Student: The target is a DUF433 domain-containing protein from Chloroflexota, possibly just one domain of it: MPELKEARALYSTWREQLRSGPVILQEEDEEPWGVILPYRQFRQMQEAPTSHPYITRVPGRRGGRAVIRGTGITVALIARLYKAGDTIDEILESYPHLQPSWIYDAIGYYLDHRDEIEREIQENRLEALSERHHFTVDERGFVHFLASDELD

The starting design is a 70-residue minibinder: REQRERNRAALQAIIDEAIALARRAGLEPRARQYPRVARRLLDSTDAEIPADDFELLIDMLEELEDEAED

Structure prediction before any mutation:
Amino acid sequence: MPELKEARALYSTWREQLRSGPVILQEEDEEPWGVILPYRQFRQMQEAPTSHPYITRVPGRRGGRAVIRGTGITVALIARLYKAGDTIDEILESYPHLQPSWIYDAIGYYLDHRDEIEREIQENRLEALSERHHFTVDERGFVHFLASDELD
Amino acid sequence: REQRERNRAALQAIIDEAIALARRAGLEPRARQYPRVARRLLDSTDAEIPADDFELLIDMLEELEDEAED
Repeated sequence: MPELKEARALYSTWREQLRSGPVILQEEDEEPWGVILPYRQFRQMQEAPTSHPYITRVPGRRGGRAVIRGTGITVALIARLYKAGDTIDEILESYPHLQPSWIYDAIGYYLDHRDEIEREIQENRLEALSERHHFTVDERGFVHFLASDELD
Repeated sequence: REQRERNRAALQAIIDEAIALARRAGLEPRARQYPRVARRLLDSTDAEIPADDFELLIDMLEELEDEAED
């Protein structure tokens, strides 16, 4: 095995070969034992597709929650905006890099998977947020930020 | 009355920090416009911020921060 410095030099050569596709690691007359892929291709293989073409799950991204493909925008986030009465155009104002079809697909996923997405929406994060942002929530459900003399 | 001013200032500070992070990460077009929820909360003179709306705003800002780290 080459030392680490020599292995790094070999990596730059492999980048050139990867322009033509994956590199199969195989000795003569033996089964392949490895493959070198572009990282983006490897990440795409890790996606967990859904019945909705623009909705996927990526391990390690947003806790594995359903997201719009290629983004960190969860279906739950789009569903919350939709339930609050936002139109597609209003959602696009907040996320101009999305396309309308992706947003409609996220809404469709929500409607097909209500139990899943409603659980994600109801996840209570207020306690952690109150420590980070220094507020309380009153009995009516309203936020009250603390004064600096209350933060000790 | 003092609570209203404190709420607005705290909310503005949270949004400004997220926008600054987005600008450092080259996400300027998204930092240019506040989410609709953030704009509603910032433009209101009401003393009251519903916790559900605050959670939604933070979720949108966390998505922005997550994308900025990519």

Where does it sit?

Tutor: Across the target's helices around R80 and L129 and its strand running from G141 to F145. All structures and outcomes here are predictions, so experiments might show different effects on binding. Each candidate carries substitutions in the binder and is compared with the reference, the best design so far.

Student: The binder's P50, in the loop before helix 3, rests against target F142. What does P50V do?

Tutor: Computed binding goes down. No reliable pose emerges, so the cause is unclear, though valine may shape the loop differently.

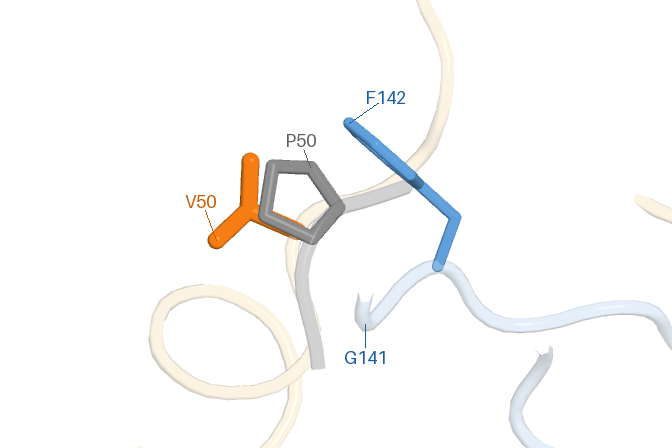
P50V overlaid on the reference pose near target G141 and F142, with the old side chain gray, the new one orange and target residues blue. The close-ups each come from a single predicted structure, whose polar contacts are dashed; some don't hold up in repeat predictions, and the text doesn't count them.

Student: In helix 3, E55 hydrogen-bonds to the target's R125 backbone and touches L126, while I58 meets target L129. What about E55Q with I58W?

Tutor: Computed binding holds about steady. Q55 shifts to target R80 and the E123 backbone, and W58 covers L129, R132 and H133. Binder A51 and F54 lose some contacts, perhaps offsetting the additions.

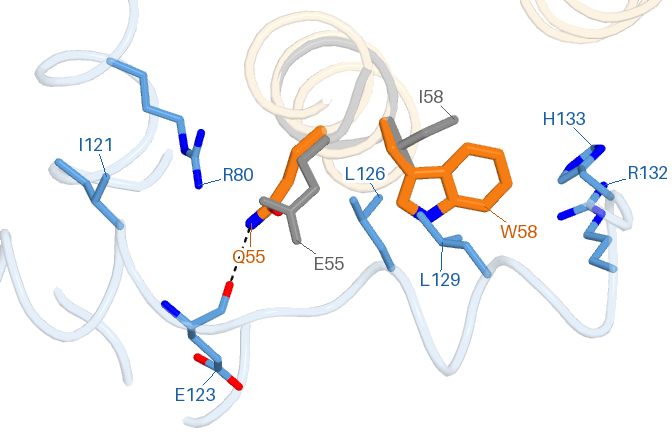
E55Q and I58W near target R80, E123, L129, R132 and H133.

Student: And L56Y with E67T? Both are in helix 3, where L56 lies against target R80 and L81 and E67 has no lasting contact.

Tutor: The pair lowers computed binding and leaves the pose uncertain. Tyrosine may be too bulky for leucine's place, but E67T could also contribute.

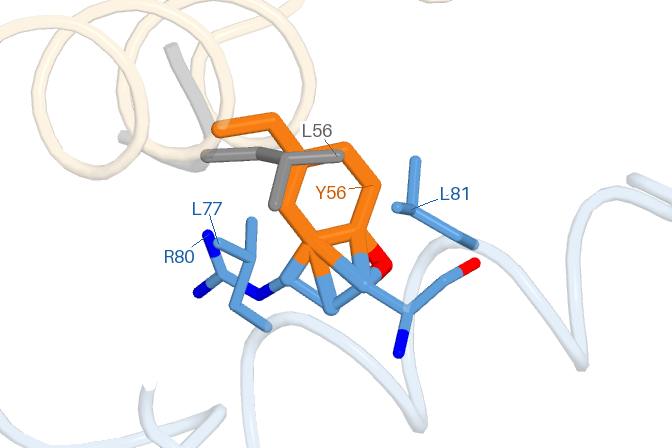
L56Y near target L77, R80 and L81.

Student: I14 in helix 1 touches target H133 and F145. A51, starting helix 3, touches target L126 and V137 and makes a backbone hydrogen bond with G141. How do I14S and A51F fare?

Tutor: Computed binding drops, with no dependable pose. Serine plausibly gives up I14's hydrophobic packing, so we cannot conclude that a ring at 51 is harmful.

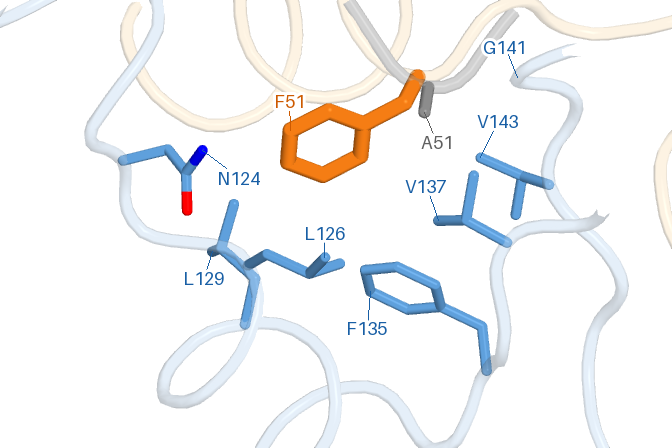
A51F near target L126, F135, V137 and V143.

Student: R36 in helix 2 forms salt bridges with target D86 and E90. Suppose R36A accompanies L56Y, which again replaces the leucine beside target R80 and L81?

Tutor: Down goes computed binding, and the placement is uncertain. Alanine cannot pair with those acids. Suspicion also grows around L56Y, though neither substitution is isolated.

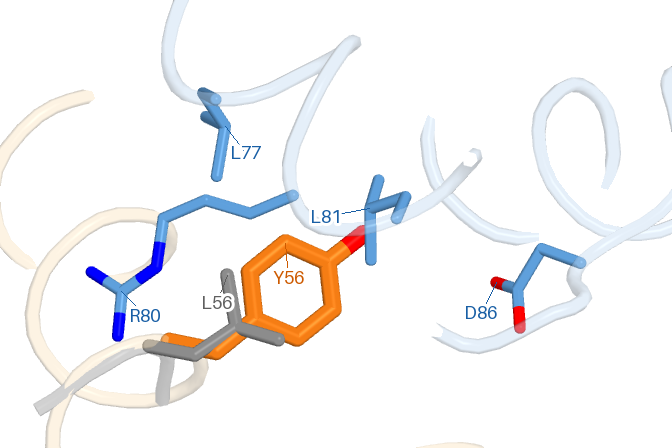
L56Y overlaid on the reference pose near target L77, R80 and L81.

Student: What about D52E and E55R in helix 3? D52's backbone hydrogen-bonds to target R80, and E55 contacts target R125 and L126.

Tutor: There is little change in computed binding. E52 keeps the bond, as expected for a backbone interaction. R55 still touches L126 but brings positive charge near R80, a possible repulsion that the pair seems to tolerate.

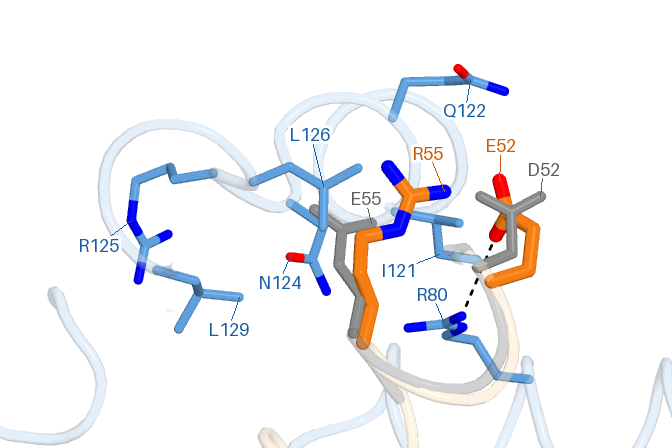
D52E and E55R near target R80, R125 and L126.

Student: A51 sits by target L126, V137 and G141, and E63, further along helix 3, touches target I73. What happens with A51S and E63R?

Tutor: Computed binding falls sharply, and no trustworthy pose remains. Serine may suit the hydrophobic patch poorly, or arginine may be repelled by target R62. The blame cannot be divided.

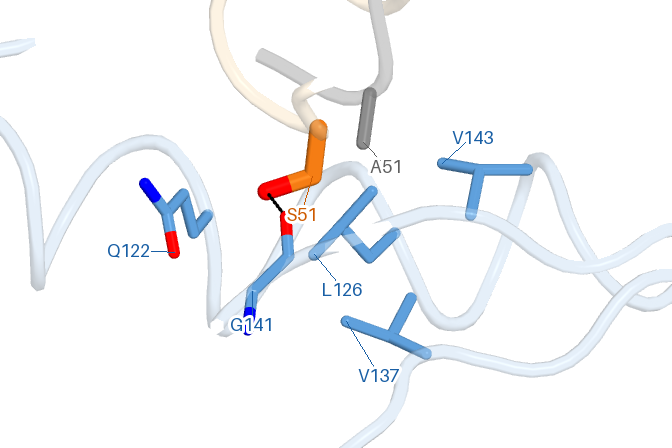
A51S near target L126, V137, G141 and V143.

Student: Could P50F replace the loop proline next to target F142?

Tutor: It sends computed binding down. Two aromatic rings might be expected to pack together, but the pose is too uncertain to show that or explain the loss.

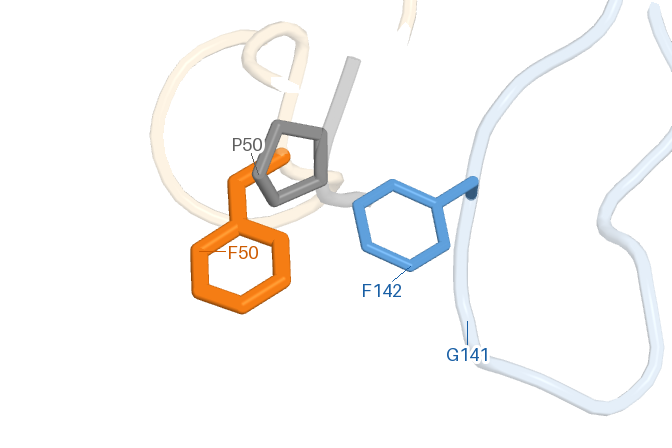
P50F overlaid on the reference pose near target G141 and F142.

Student: N7 in helix 1 touches target F145 and hydrogen-bonds to the backbone of V143 and F145. E63 touches target I73. What of N7D with E63Q?

Tutor: Computed binding goes up, and this becomes the reference. D7 hydrogen-bonds to target H144 while keeping the F145 backbone bond. Q63 hydrogen-bonds to target T74 and nestles against R62, I73 and L77. Its amide can both donate and accept hydrogen bonds, which may suit this loop, but either substitution could supply the gain.

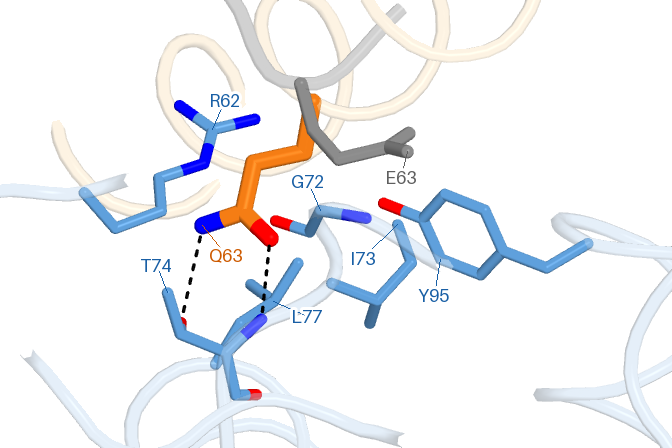
E63Q near target R62, I73, T74 and L77.

Student: With those kept, what does A51Y alone do to the spot beside target L126, V137 and G141?

Tutor: It raises computed binding, giving a new reference. Y51 keeps those contacts, reaches target F135 and V143, and hydrogen-bonds to the L126 backbone. The ring probably fills hydrophobic space that alanine leaves empty. Phenylalanine's earlier result might reflect its missing hydroxyl or the accompanying I14S.

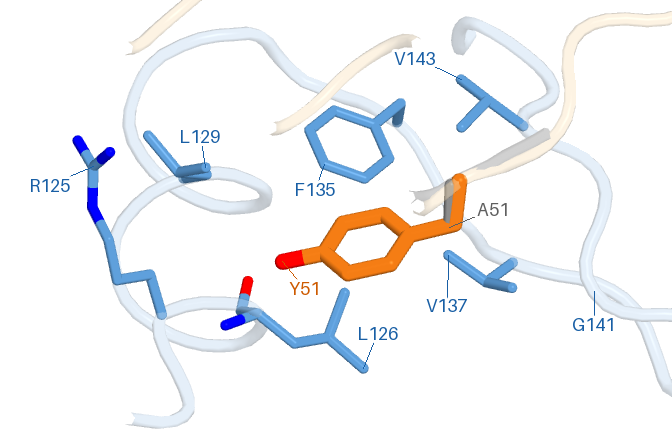
A51Y near target L126, F135, V137, G141 and V143.

Student: Q3 in helix 1 leans on target H144 and hydrogen-bonds to the F145 backbone. How does Q3L compare?

Tutor: Computed binding is essentially unchanged, so the reference stays. L3 makes no persistent contact, suggesting that the glutamine's interactions contribute little.

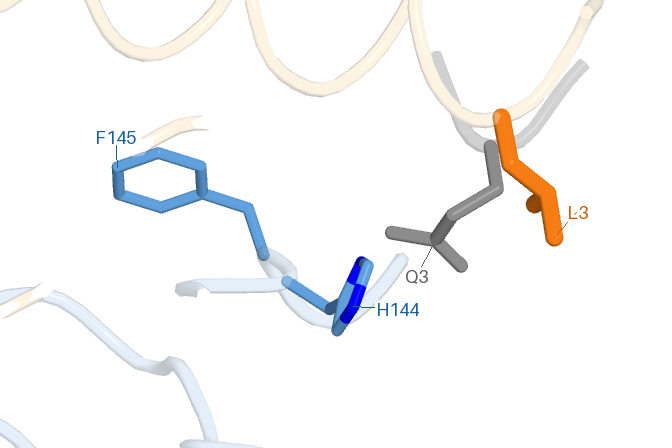
Q3L near target H144 and F145.

Student: P29 in helix 2 only grazes target E93, and P50 meets target F142. What if we combine P29G and P50A?

Tutor: That brings computed binding down. A50 still meets F142, but G29 has no stable contact, and binder L27 loses target H97. Removing two prolines may loosen the backbone, though their separate effects are unknown.

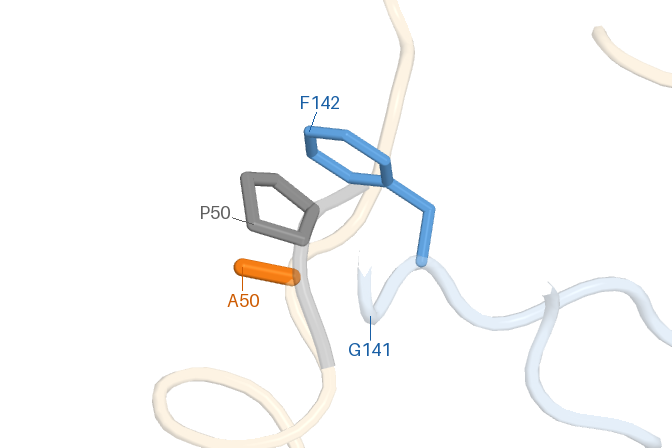
P50A near target G141 and F142.

Student: L11 in helix 1 hardly reaches target F145. What does L11G do?

Tutor: Computed binding declines. G11 is similarly marginal at the interface, but binder I14 loses target H133 and binder I49 loses its packing against V143. Glycine favors helices poorly, so the leucine probably supports the fold that positions other residues.

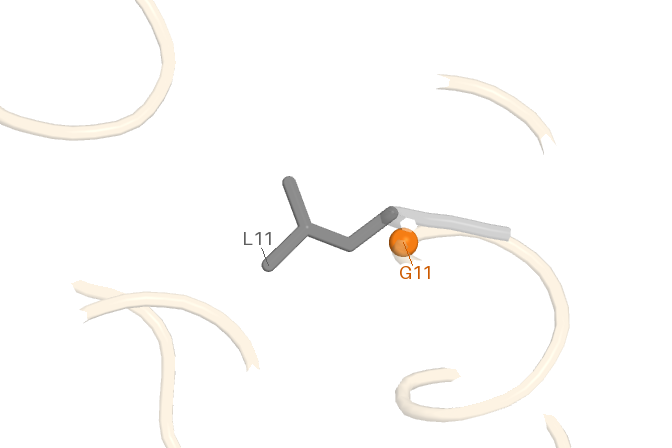
L11G, with no target residue near enough to draw.

Student: A10 in helix 1 lies against target F145, and P35 in helix 2 brushes target S94. How about A10W with P35N?

Tutor: The result is a drop in computed binding. W10 still touches F145, while N35 has no regular partner. Binder I14 loses target H133, and binder D59 loses its salt bridge with target R80. Tryptophan may crowd the interface, or replacing proline may alter helix 2.

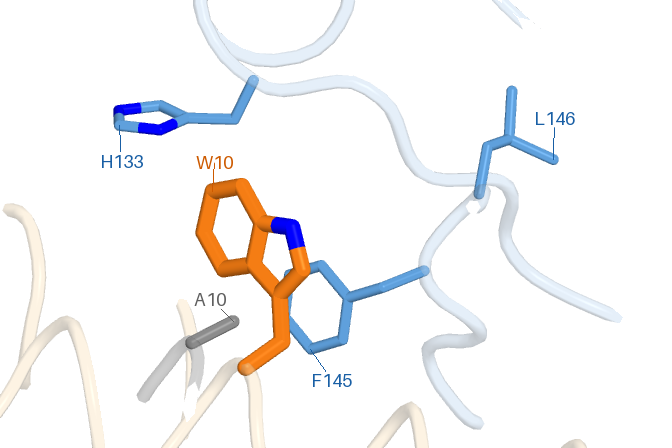
A10W near target H133, F145 and L146.

Student: D7 hydrogen-bonds to target H144 and the F145 backbone, while E28 in helix 2 skims target P96. What follows from D7I and E28W?

Tutor: Computed binding goes down steeply. I7 touches F145 but loses the hydrogen bonds, W28 finds no consistent contact, and binder I14 leaves target H133 and F145. Losing a polar anchor for helix 1 is the likelier explanation, although E28W may share responsibility.

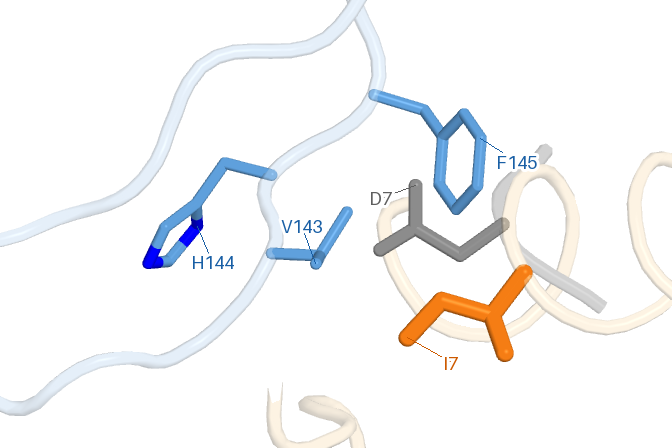
D7I near target V143, H144 and F145.

Student: In the reference, P50 touches target F142, and E55 now touches target L129 and forms salt bridges with R80 and R125. What about P50R with E55S?

Tutor: Together they push computed binding up and become the reference. R50 still rests on F142, S55 hydrogen-bonds to R80, and binder P29 and R30 gain contacts around target S94 to P96. So neither the proline nor those salt bridges are indispensable. The contacts do not clearly explain the gain or show which substitution earns it.

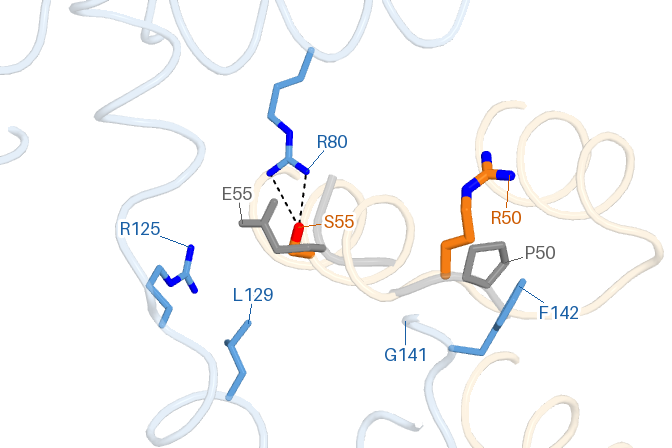
P50R and E55S near target R80, R125, L129 and F142.

Student: Which design is best overall?

Tutor: That one, carrying N7D, P50R, A51Y, E55S and E63Q. Its computed binding is far above the start's, and its interface is confidently predicted: REQRERDRAALQAIIDEAIALARRAGLEPRARQYPRVARRLLDSTDAEIRYDDFSLLIDMLEQLEDEAED

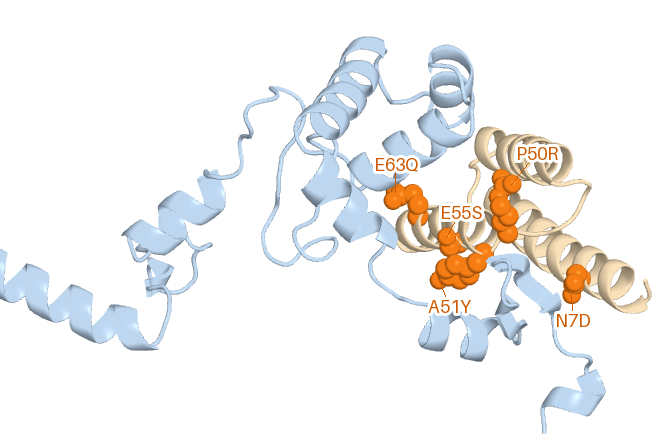
The final complex, with the target pale blue, the binder pale orange and side chains that differ from the start as orange spheres.

Student: So what does this target want from a binder?

Tutor: The predictions most clearly favor tyrosine at binder position 51, against target L126, F135, V137 and V143. Beside it, binder F54 and I14 provide hydrophobic cover for target H133 and F145, while the backbones of binder I49 and Y51 hydrogen-bond to the target's strand.

Around that core, they favor hydrogen-bonding side chains, with aspartate at 7 and glutamine at 63 supported as a pair, as are arginine at 50 and serine at 55. The best model also matches charges: binder R36 and R40 face target D86 and E90, and binder D59, E62 and E65 meet target arginines. Positions 3 and 55 appear tolerant.

The predictions argue against valine or phenylalanine at 50 and glycine at 11. Less certainly, since these come with other substitutions, they disfavor isoleucine at 7, tryptophan at 10, serine at 14 or 51, alanine at 36, tyrosine at 56 and arginine at 63.